Tuning a nanobody against a pithovirus sulfhydryl oxidase

The target is a sulfhydryl oxidase from pithoviruses, or possibly one domain of it. Enzymes of this family make disulfide bonds.

Target sequence: MCDPISTDPKKFGCGVWFSIHMLARNCKKDSDEDNFISFMNMISQTIPCKRCREHCVRFMETHKMENFKGLIDNFGNRIGLFKWSVSIHNSVNLRLGKPLVNMSDAYMIYDADIMCQDKCGTD

The binder is a 116-residue nanobody.

Starting design: QVQLVESGGGLVQPRGSLRLSCAASGFTSHLIFMSWYRQAPGKEREMVSTIDVSLGSKNYSDSVKGRFTISRDNAKNTVYLHMNSLKPEDTAVYYCNAETIINDPWGQGTQVTVSS

Predicted starting complex, target first:
């Protein structure tokens, strides 16, 4: 459960990842994608954990978000940046020895209908 | 699309060694991860090892840690699973999986049988 006021990396990271995934999941147009990329660039500079920050910067240099823009499925959904967001999360999980999440499960977890409820950020 | 072809499976004696190969072809410029999974009869498919193709980070399941090594040939888009100290419980169909920008394809699998 994410604590709304915490500098503990385990609790702070949960909220940050949720924000990353929901913003990426809800890109509907080019300007949304550009805004997401700007958001990620700011986040990568401010992550409290130095090792986490360095890892994210290396991933972003290797797997450029710009290559994931404009990828649209047969139903008109913009799928590229959401895939990217799950991939960087899995890259962190790989480094930490945590289980990876496949795209099918990720889509179910971050379904637009499961957006923030009244209890976001609370126990 | 990225296509994956596994090879190197076979019959091996306990405590023996085997090297599996997974060759990726097609549009491989956007590979992110490559992984080995295995499925024994009557069991669910389980992760064996994963490598971050560009960053080189690696992970292993507890059941194979210290015995198996995942590696990558930079020039050939090929990932290897070096299996040492093989046990009968390692008997399974081994599958290669890739994560790419577009999709997450699977190989057809290669049989590894460790006989006593």
């Amino acid at each position: 459960m994410c604590d709304p006021i915490s500098t503990d990396p385990k609790k702070f990271g949960c909220g940050v990842w949720f924000s990353i995934h929901m913003l990426a999941r809800n890109c509907k147009k080019d300007s949304d994608e550009d805004n997401f990329i700007s958001f990620m660039n700011m986040i990568s500079q401010t992550i409290p954990c130095k090792r986490c920050r360095e890892h994210c910067v290396r991933f972003m240099e290797t797997h450029k978000m710009e290559n994931f823009k404009g990828l649209i499925d047969n139903f008109g959904n913009r799928i590229g940046l959401f895939k990217w967001s799950v991939s960087i999360h899995n890259s962190v999980n790989l480094r930490l020895g945590k289980p990876l999440v496949n795209m099918s499960d990720a889509y179910m977890i971050y379904d637009a209908d499961i957006m923030c409820q009244d209890k976001c950020g609370t126990d | 699309q990225v296509q994956l072809v596994e090879s190197g499976g076979g019959l091996v004696q306990p405590r023996g060694s085997l090297r599996l190969s997974c060759a990726a072809s097609g549009f491989t410029s956007h590979l992110i991860f490559m992984s080995w999974y295995r499925q024994a009869p009557g069991k669910e498919r389980e992760m064996v090892s994963t490598i971050d193709v560009s960053l080189g980070s690696k992970n292993y399941s507890d059941s194979v840690k210290g015995r198996f090594t995942i590696s990558r040939d930079n020039a050939k888009n090929t990932v290897y699973l070096h299996m040492n100290s093989l046990k009968p419980e390692d008997t399974a169909v081994y599958y290669c999986n890739a994560e790419t920008i577009i999709n997450d394809p699977w190989g057809q699998g290669t049989q590894v049988t460790v006989s006593s």

The site is mostly helical. It includes the target's H55, R58, F59, T62 and F68, plus a stretch running through K83, S87, N90, S91, L94 and R95, with H63, L71, K98 and L100 on loops. The nanobody meets it with all three binding loops, CDR1, CDR2 and CDR3. Numbering is sequential along each chain and follows no antibody scheme.

Every structure and binding effect here is a prediction, not a measurement, and may be mistaken. Each variant is built on the best design so far and compared with it.

1. F33S changes a CDR1 phenylalanine that lies against the target's S87, N90, S91 and L94. Computed binding goes down sharply, and the starting design stays. The variant has no reliable placement on the target, so there are no new contacts to read. The likely cause is that a small, polar serine cannot cover the stretch of helix that the ring does.

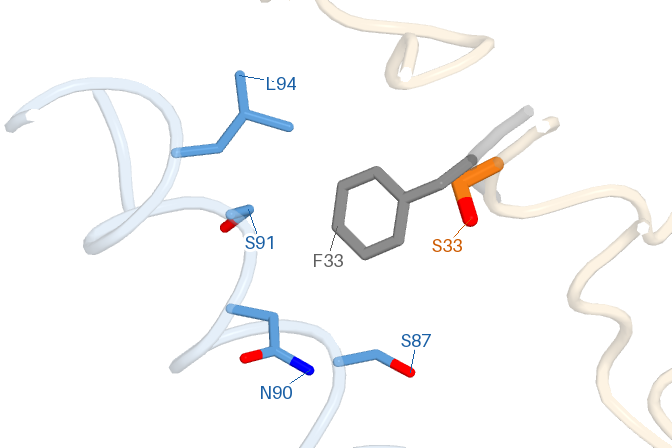
F33S near the target's S87, N90, S91 and L94, with the old side chain in gray, the new one in orange and target residues in blue. These views use one predicted model apiece and draw its polar contacts as dashes; only those that persist from model to model count as bonds in the text.

2. S54H+T100W enlarges two binder residues: S54 in CDR2, which touches the target's T62, and T100 in CDR3, whose backbone hydrogen-bonds to the target's K83. Computed binding is about level, so neither swap is kept. H54 reaches the target's H63 as well as T62, and W100 keeps the backbone bond. The binder's I101 picks up the target's N67, while its E99 loses a salt bridge to K83. These gains and losses may cancel.

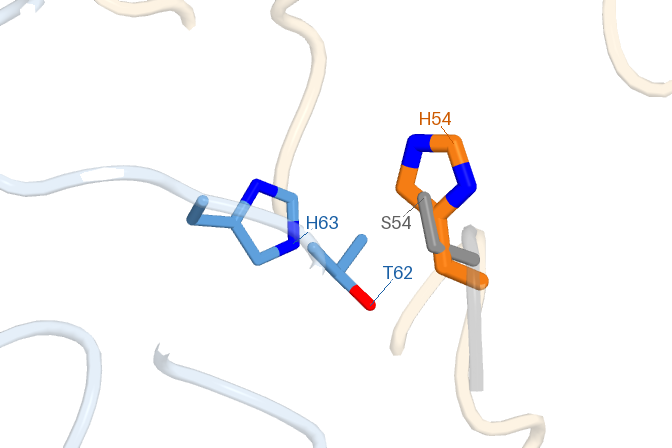
S54H with the target's T62 and H63.

3. L55D+T100E adds two acids, one replacing a CDR2 leucine that rests on the target's R58 and F59, the other at the position bonded through its backbone to K83. The score shows no real difference, and the pair is left behind. D55 only grazes the target's H55 and R95, while E100 retains the backbone bond. The binder's D52 loses its hydrogen bond to the target's S91, and E99 touches K83 without a salt bridge. The contacts don't explain why these losses cost so little.

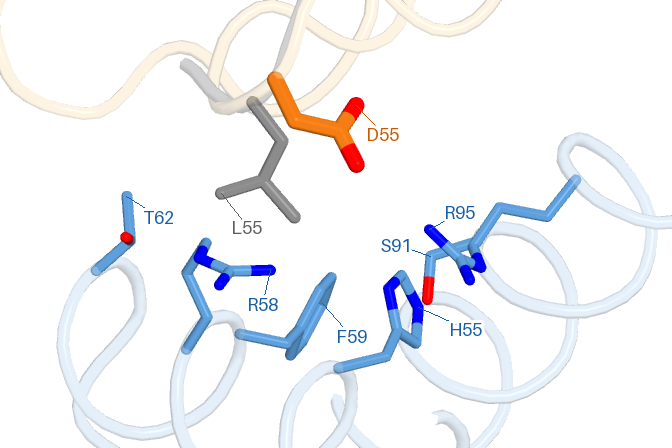
L55D with the target's H55, R58, F59, T62, S91 and R95.

4. I32L alters a CDR1 isoleucine nestled among the target's F59, H63, F68 and S87. The variant is inferior by the score, so isoleucine stays. Of those partners, leucine holds only H63. The two side chains are the same size, but isoleucine branches closer to the backbone, and that shape seems to suit this partly aromatic patch better.

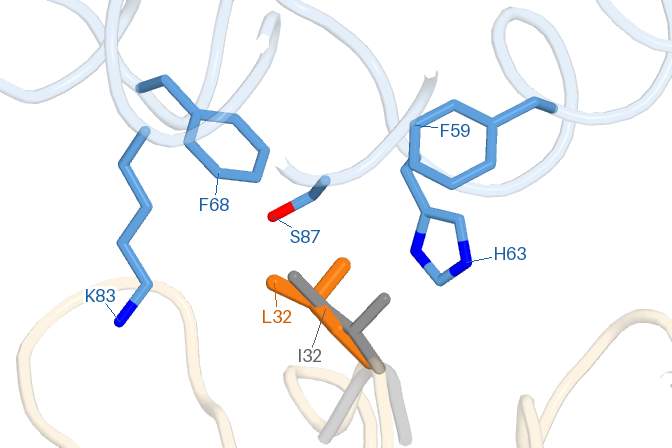
I32L with the target's F59, H63, F68, K83 and S87.

5. I102N replaces a CDR3 isoleucine that has no consistent contact with the target. Computed binding goes up, making this the best design so far. N102 brushes the target's L71 and K83, and the binder's E99 now leans on K83 instead of forming a salt bridge. Such light contacts hardly account for the gain. Perhaps a polar residue suits the loop better than a greasy one with nothing to bury itself against.

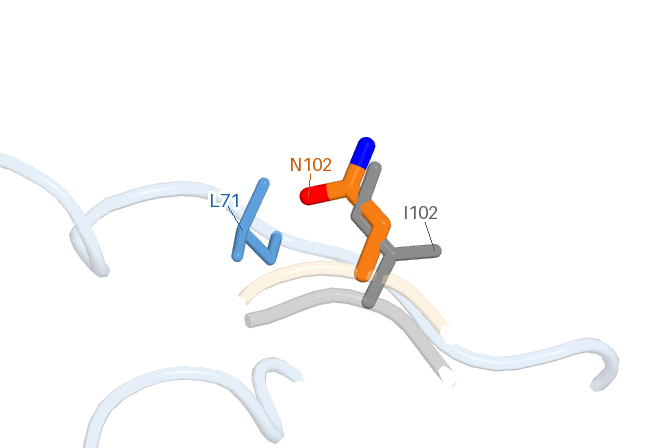
I102N with the target's L71.

6. T100S removes a methyl group from the binder residue whose backbone bonds to the target's K83. Computed binding holds steady, and threonine remains. Serine makes the same hydrogen bond, as tryptophan and glutamate did. That makes sense for a main-chain interaction, which does not use the side chain directly.

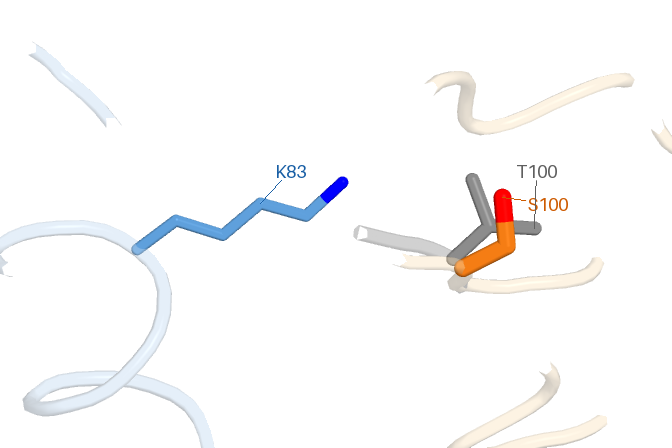
T100S with the target's K83.

7. S57D puts an acid in CDR2, where serine touches the target's L94. By the score this variant is superior, and D57 is carried forward alongside N102. The aspartate keeps L94 and also reaches the target's R95, while the binder's N59 gains a hydrogen bond to the backbone of the target's K98. A negative charge beside a positive arginine is a plausible source of the improvement.

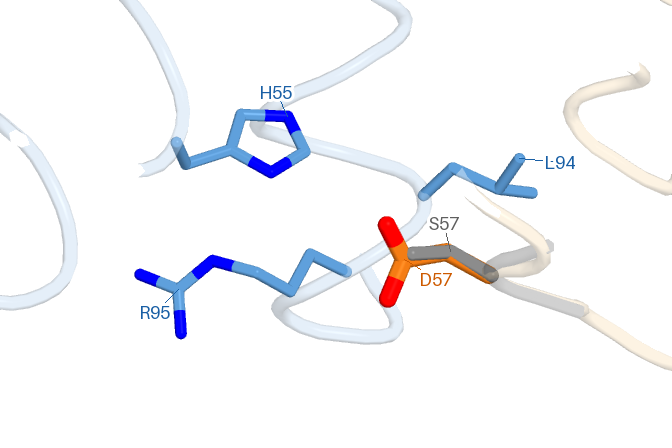
S57D with the target's H55, L94 and R95.

8. T100I trades the hydroxyl for a hydrophobic branch at the binder position whose main chain holds the target's K83. There is little change in computed binding, so the swap is not adopted. The backbone bond persists, and the binder's N103 adds another to K83 with no evident benefit. Position 100 appears largely indifferent to its side chain.

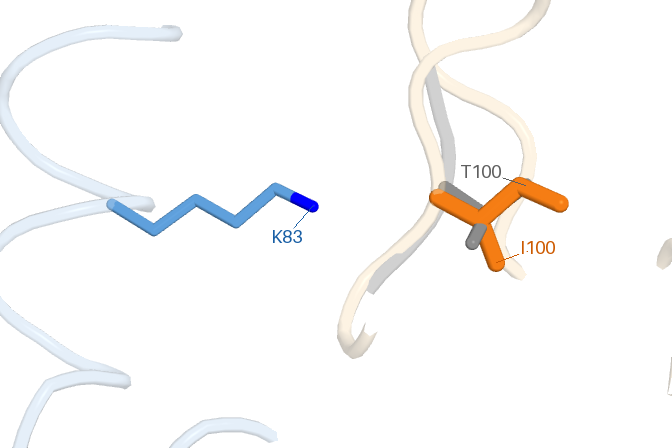
T100I with the target's K83.

9. D52L exchanges a CDR2 aspartate, hydrogen-bonded to the target's S91, for leucine. Up goes computed binding, and L52 joins the best design so far. The bond to S91 is gone, but leucine settles against the target's F59, and the binder's S54 gains a hydrogen bond to the target's H63. Burying a charge means stripping away its water, so next to an aromatic ring a hydrophobic contact is probably worth more than the lost bond.

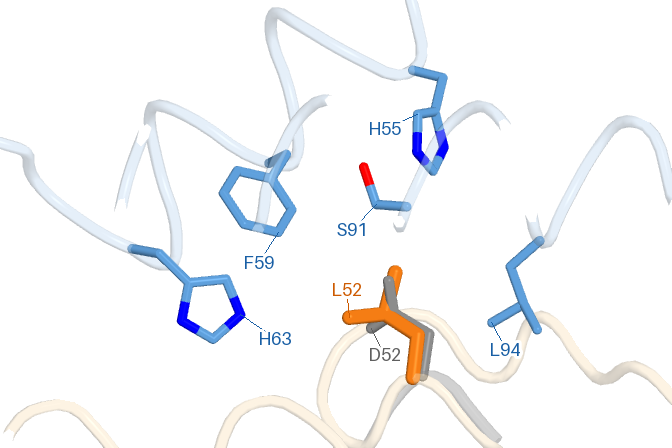
D52L with the target's H55, F59, H63, S91 and L94.

10. S54A takes the hydroxyl off a binder serine that now touches the target's T62 and hydrogen-bonds to H63. The variant is far inferior by the score and is dropped. A54 turns up against the target's L94, on another part of the site, and the binder's D57 loses L94. This suggests that the whole nanobody has shifted in the model, so the penalty may reflect more than one missing hydrogen bond.

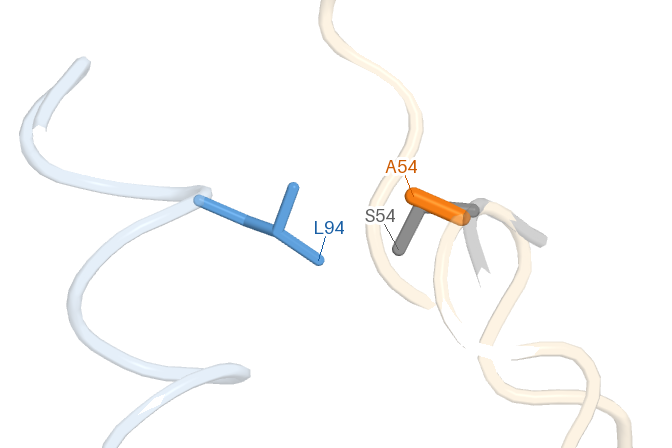
S54A with the target's L94, showing the old binder laid onto the new pose.

11. E99D+D104N changes two CDR3 acids. E99 lies against the target's K83 and hydrogen-bonds to S87, while D104 forms a salt bridge with K83. Computed binding goes up, and both swaps enter the best design so far. The shorter D99 takes over the salt bridge, N104 has no lasting target contact, and the binder's F33 extends its reach to the target's L100. One well-placed acid may serve this lysine better than two, though neither swap can be credited alone.

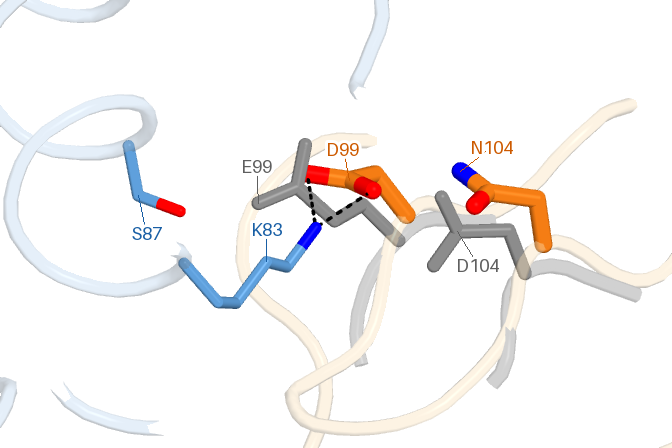
E99D+D104N with the target's K83 and S87.

12. L31I reshapes a CDR1 leucine that only skims the target's H63. The two designs come out roughly even by the score, and leucine is retained. I31 skims H63 in the same way, and the binder's F33 loses its contact with the target's L100 at no clear cost. Position 31 seems too peripheral for this difference in branching to matter.

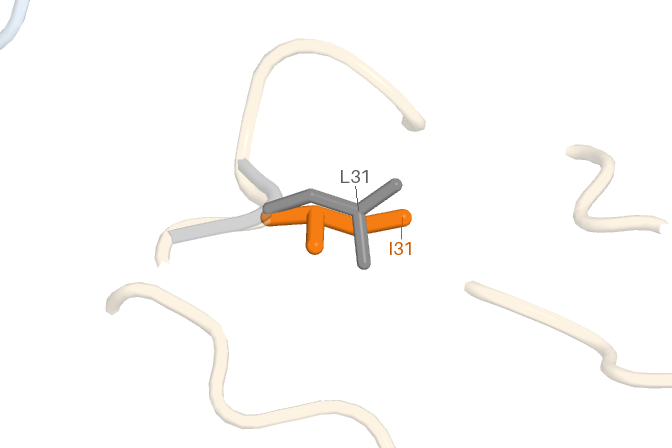
L31I, with no target residue close enough to be drawn.

13. L52F places an aromatic ring where the binder's leucine meets the target's F59. Computed binding goes down a long way, so L52 stays. The model finds no convincing arrangement for the complex. Since leucine outperforms aspartate here and phenylalanine falls far behind, the space probably welcomes a hydrophobic side chain but cannot fit a large, rigid one.

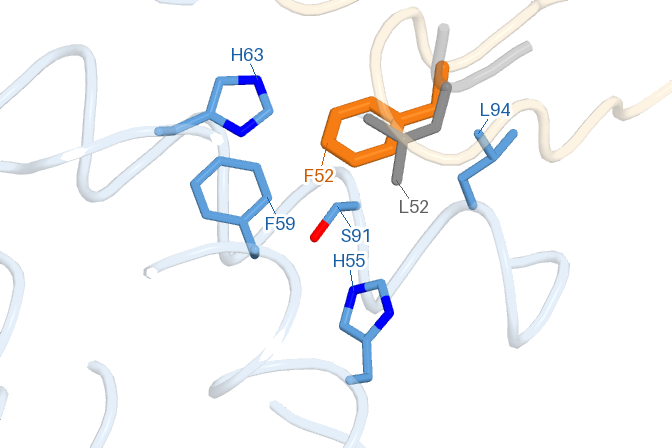
L52F with the target's H55, F59, H63, S91 and L94.

14. L55V shortens the CDR2 leucine lying on the target's R58 and F59. The result is inferior by the score and is set aside. Valine keeps R58 but misses F59. The binder's L52 also loses F59, and D57 loses the target's L94, hinting that the loop sits less snugly. Leucine's reach may help in this design, but it is not a general requirement: aspartate was tolerated earlier, with T100E and before the other CDR2 swaps.

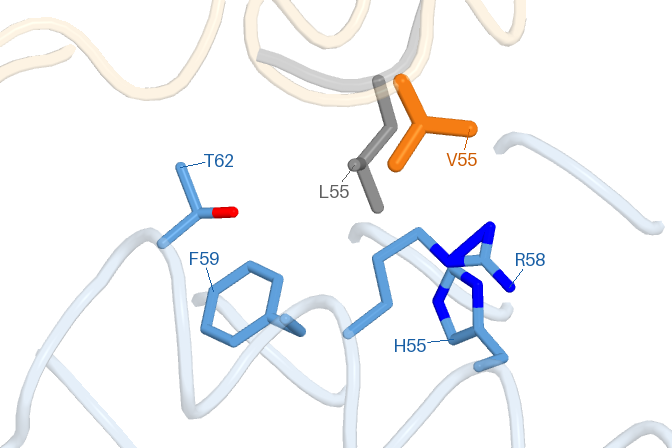
L55V with the target's H55, R58, F59 and T62.

15. L31I+S54A combines swaps at the binder's L31, in faint contact with the target's H63, and S54, which touches T62 and H63 and hydrogen-bonds to the latter. Computed binding is essentially unchanged, and the best design so far stands. I31 has no regular partner, while A54 stays on T62 without the bond. The contrast with variant 10 could come from L31I, from the intervening E99D+D104N, or from uncertainty in the modelled pose. Evidently the serine's hydrogen bond is not always needed.

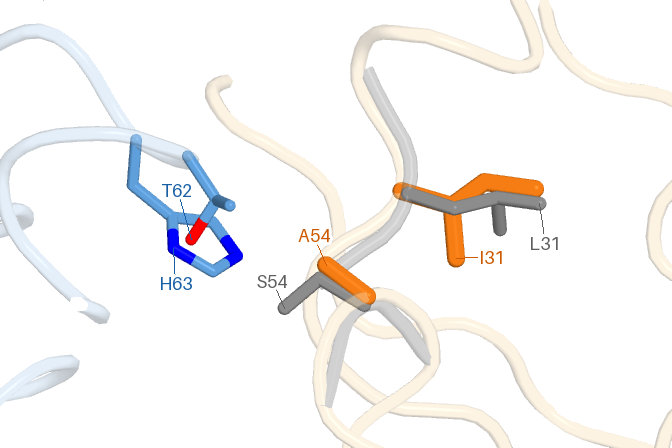
L31I+S54A with the target's T62 and H63.

16. F33T substitutes threonine for the binder ring that now spans the target's S87, N90, S91, L94 and L100. By the score the variant is much inferior, and phenylalanine stays. T33 makes no stable contact. The binder's L52 picks up the target's S91, but S54 loses its packing against H63 and D57 loses L94. As with serine, a small polar residue apparently cannot stand in for the ring's broad surface.

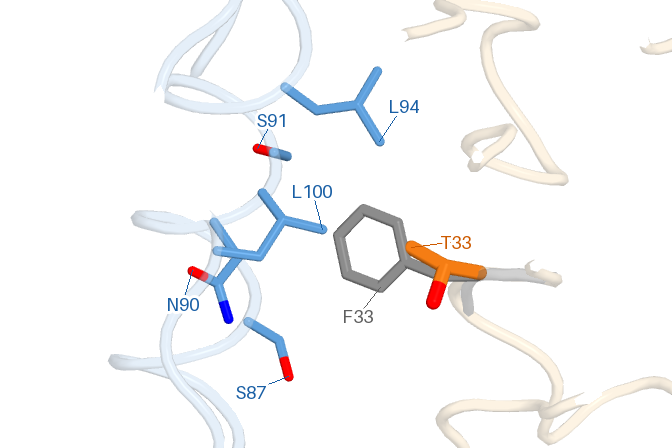
F33T with the target's S87, N90, S91, L94 and L100.

The overall best is variant 11, which carries D52L+S57D+E99D+I102N+D104N. Its predicted binding is far better than the starting design's, and its interface is modelled with confidence.

Final design: QVQLVESGGGLVQPRGSLRLSCAASGFTSHLIFMSWYRQAPGKEREMVSTILVSLGDKNYSDSVKGRFTISRDNAKNTVYLHMNSLKPEDTAVYYCNADTINNNPWGQGTQVTVSS

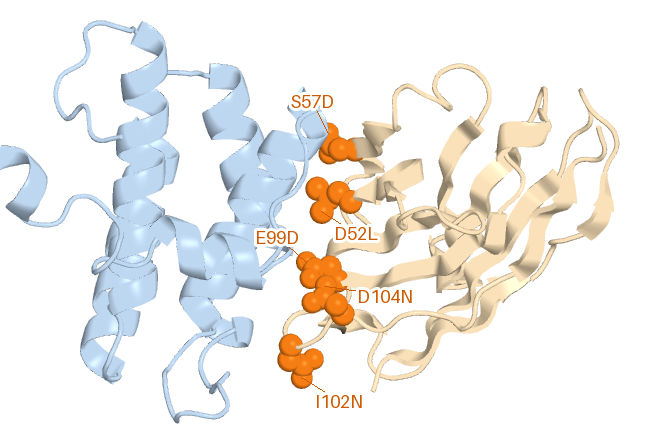
The final complex, with the target in pale blue, the binder in pale orange and side chains that differ from the start as orange spheres.

So what does this target want? The predictions favor a hydrophobic center with closely fitted shapes. The binder's F33 covers the helical face from the target's S87 to L94, and I32 fits among F59, H63 and F68. Medium-sized leucines at binder positions 52 and 55 share the target's F59. The binder's T50 and N59 touch L94, and I101 touches F68, though none of those three was varied.

Around that center, the predictions favor acids facing the target's basic residues. In the final model, D57 forms a salt bridge with R95 and D99 with K83, the latter introduced together with a neutral N104. Polar asparagine is preferred to isoleucine at binder position 102, beside the target's L71. Position 100 contributes its backbone and accepts varied side chains, and position 31 takes leucine or isoleucine. Serine is the safer choice at 54, although the evidence is mixed.

The predictions argue against a small polar residue at binder position 33, leucine at 32, aspartate or bulky phenylalanine at 52, and valine at 55.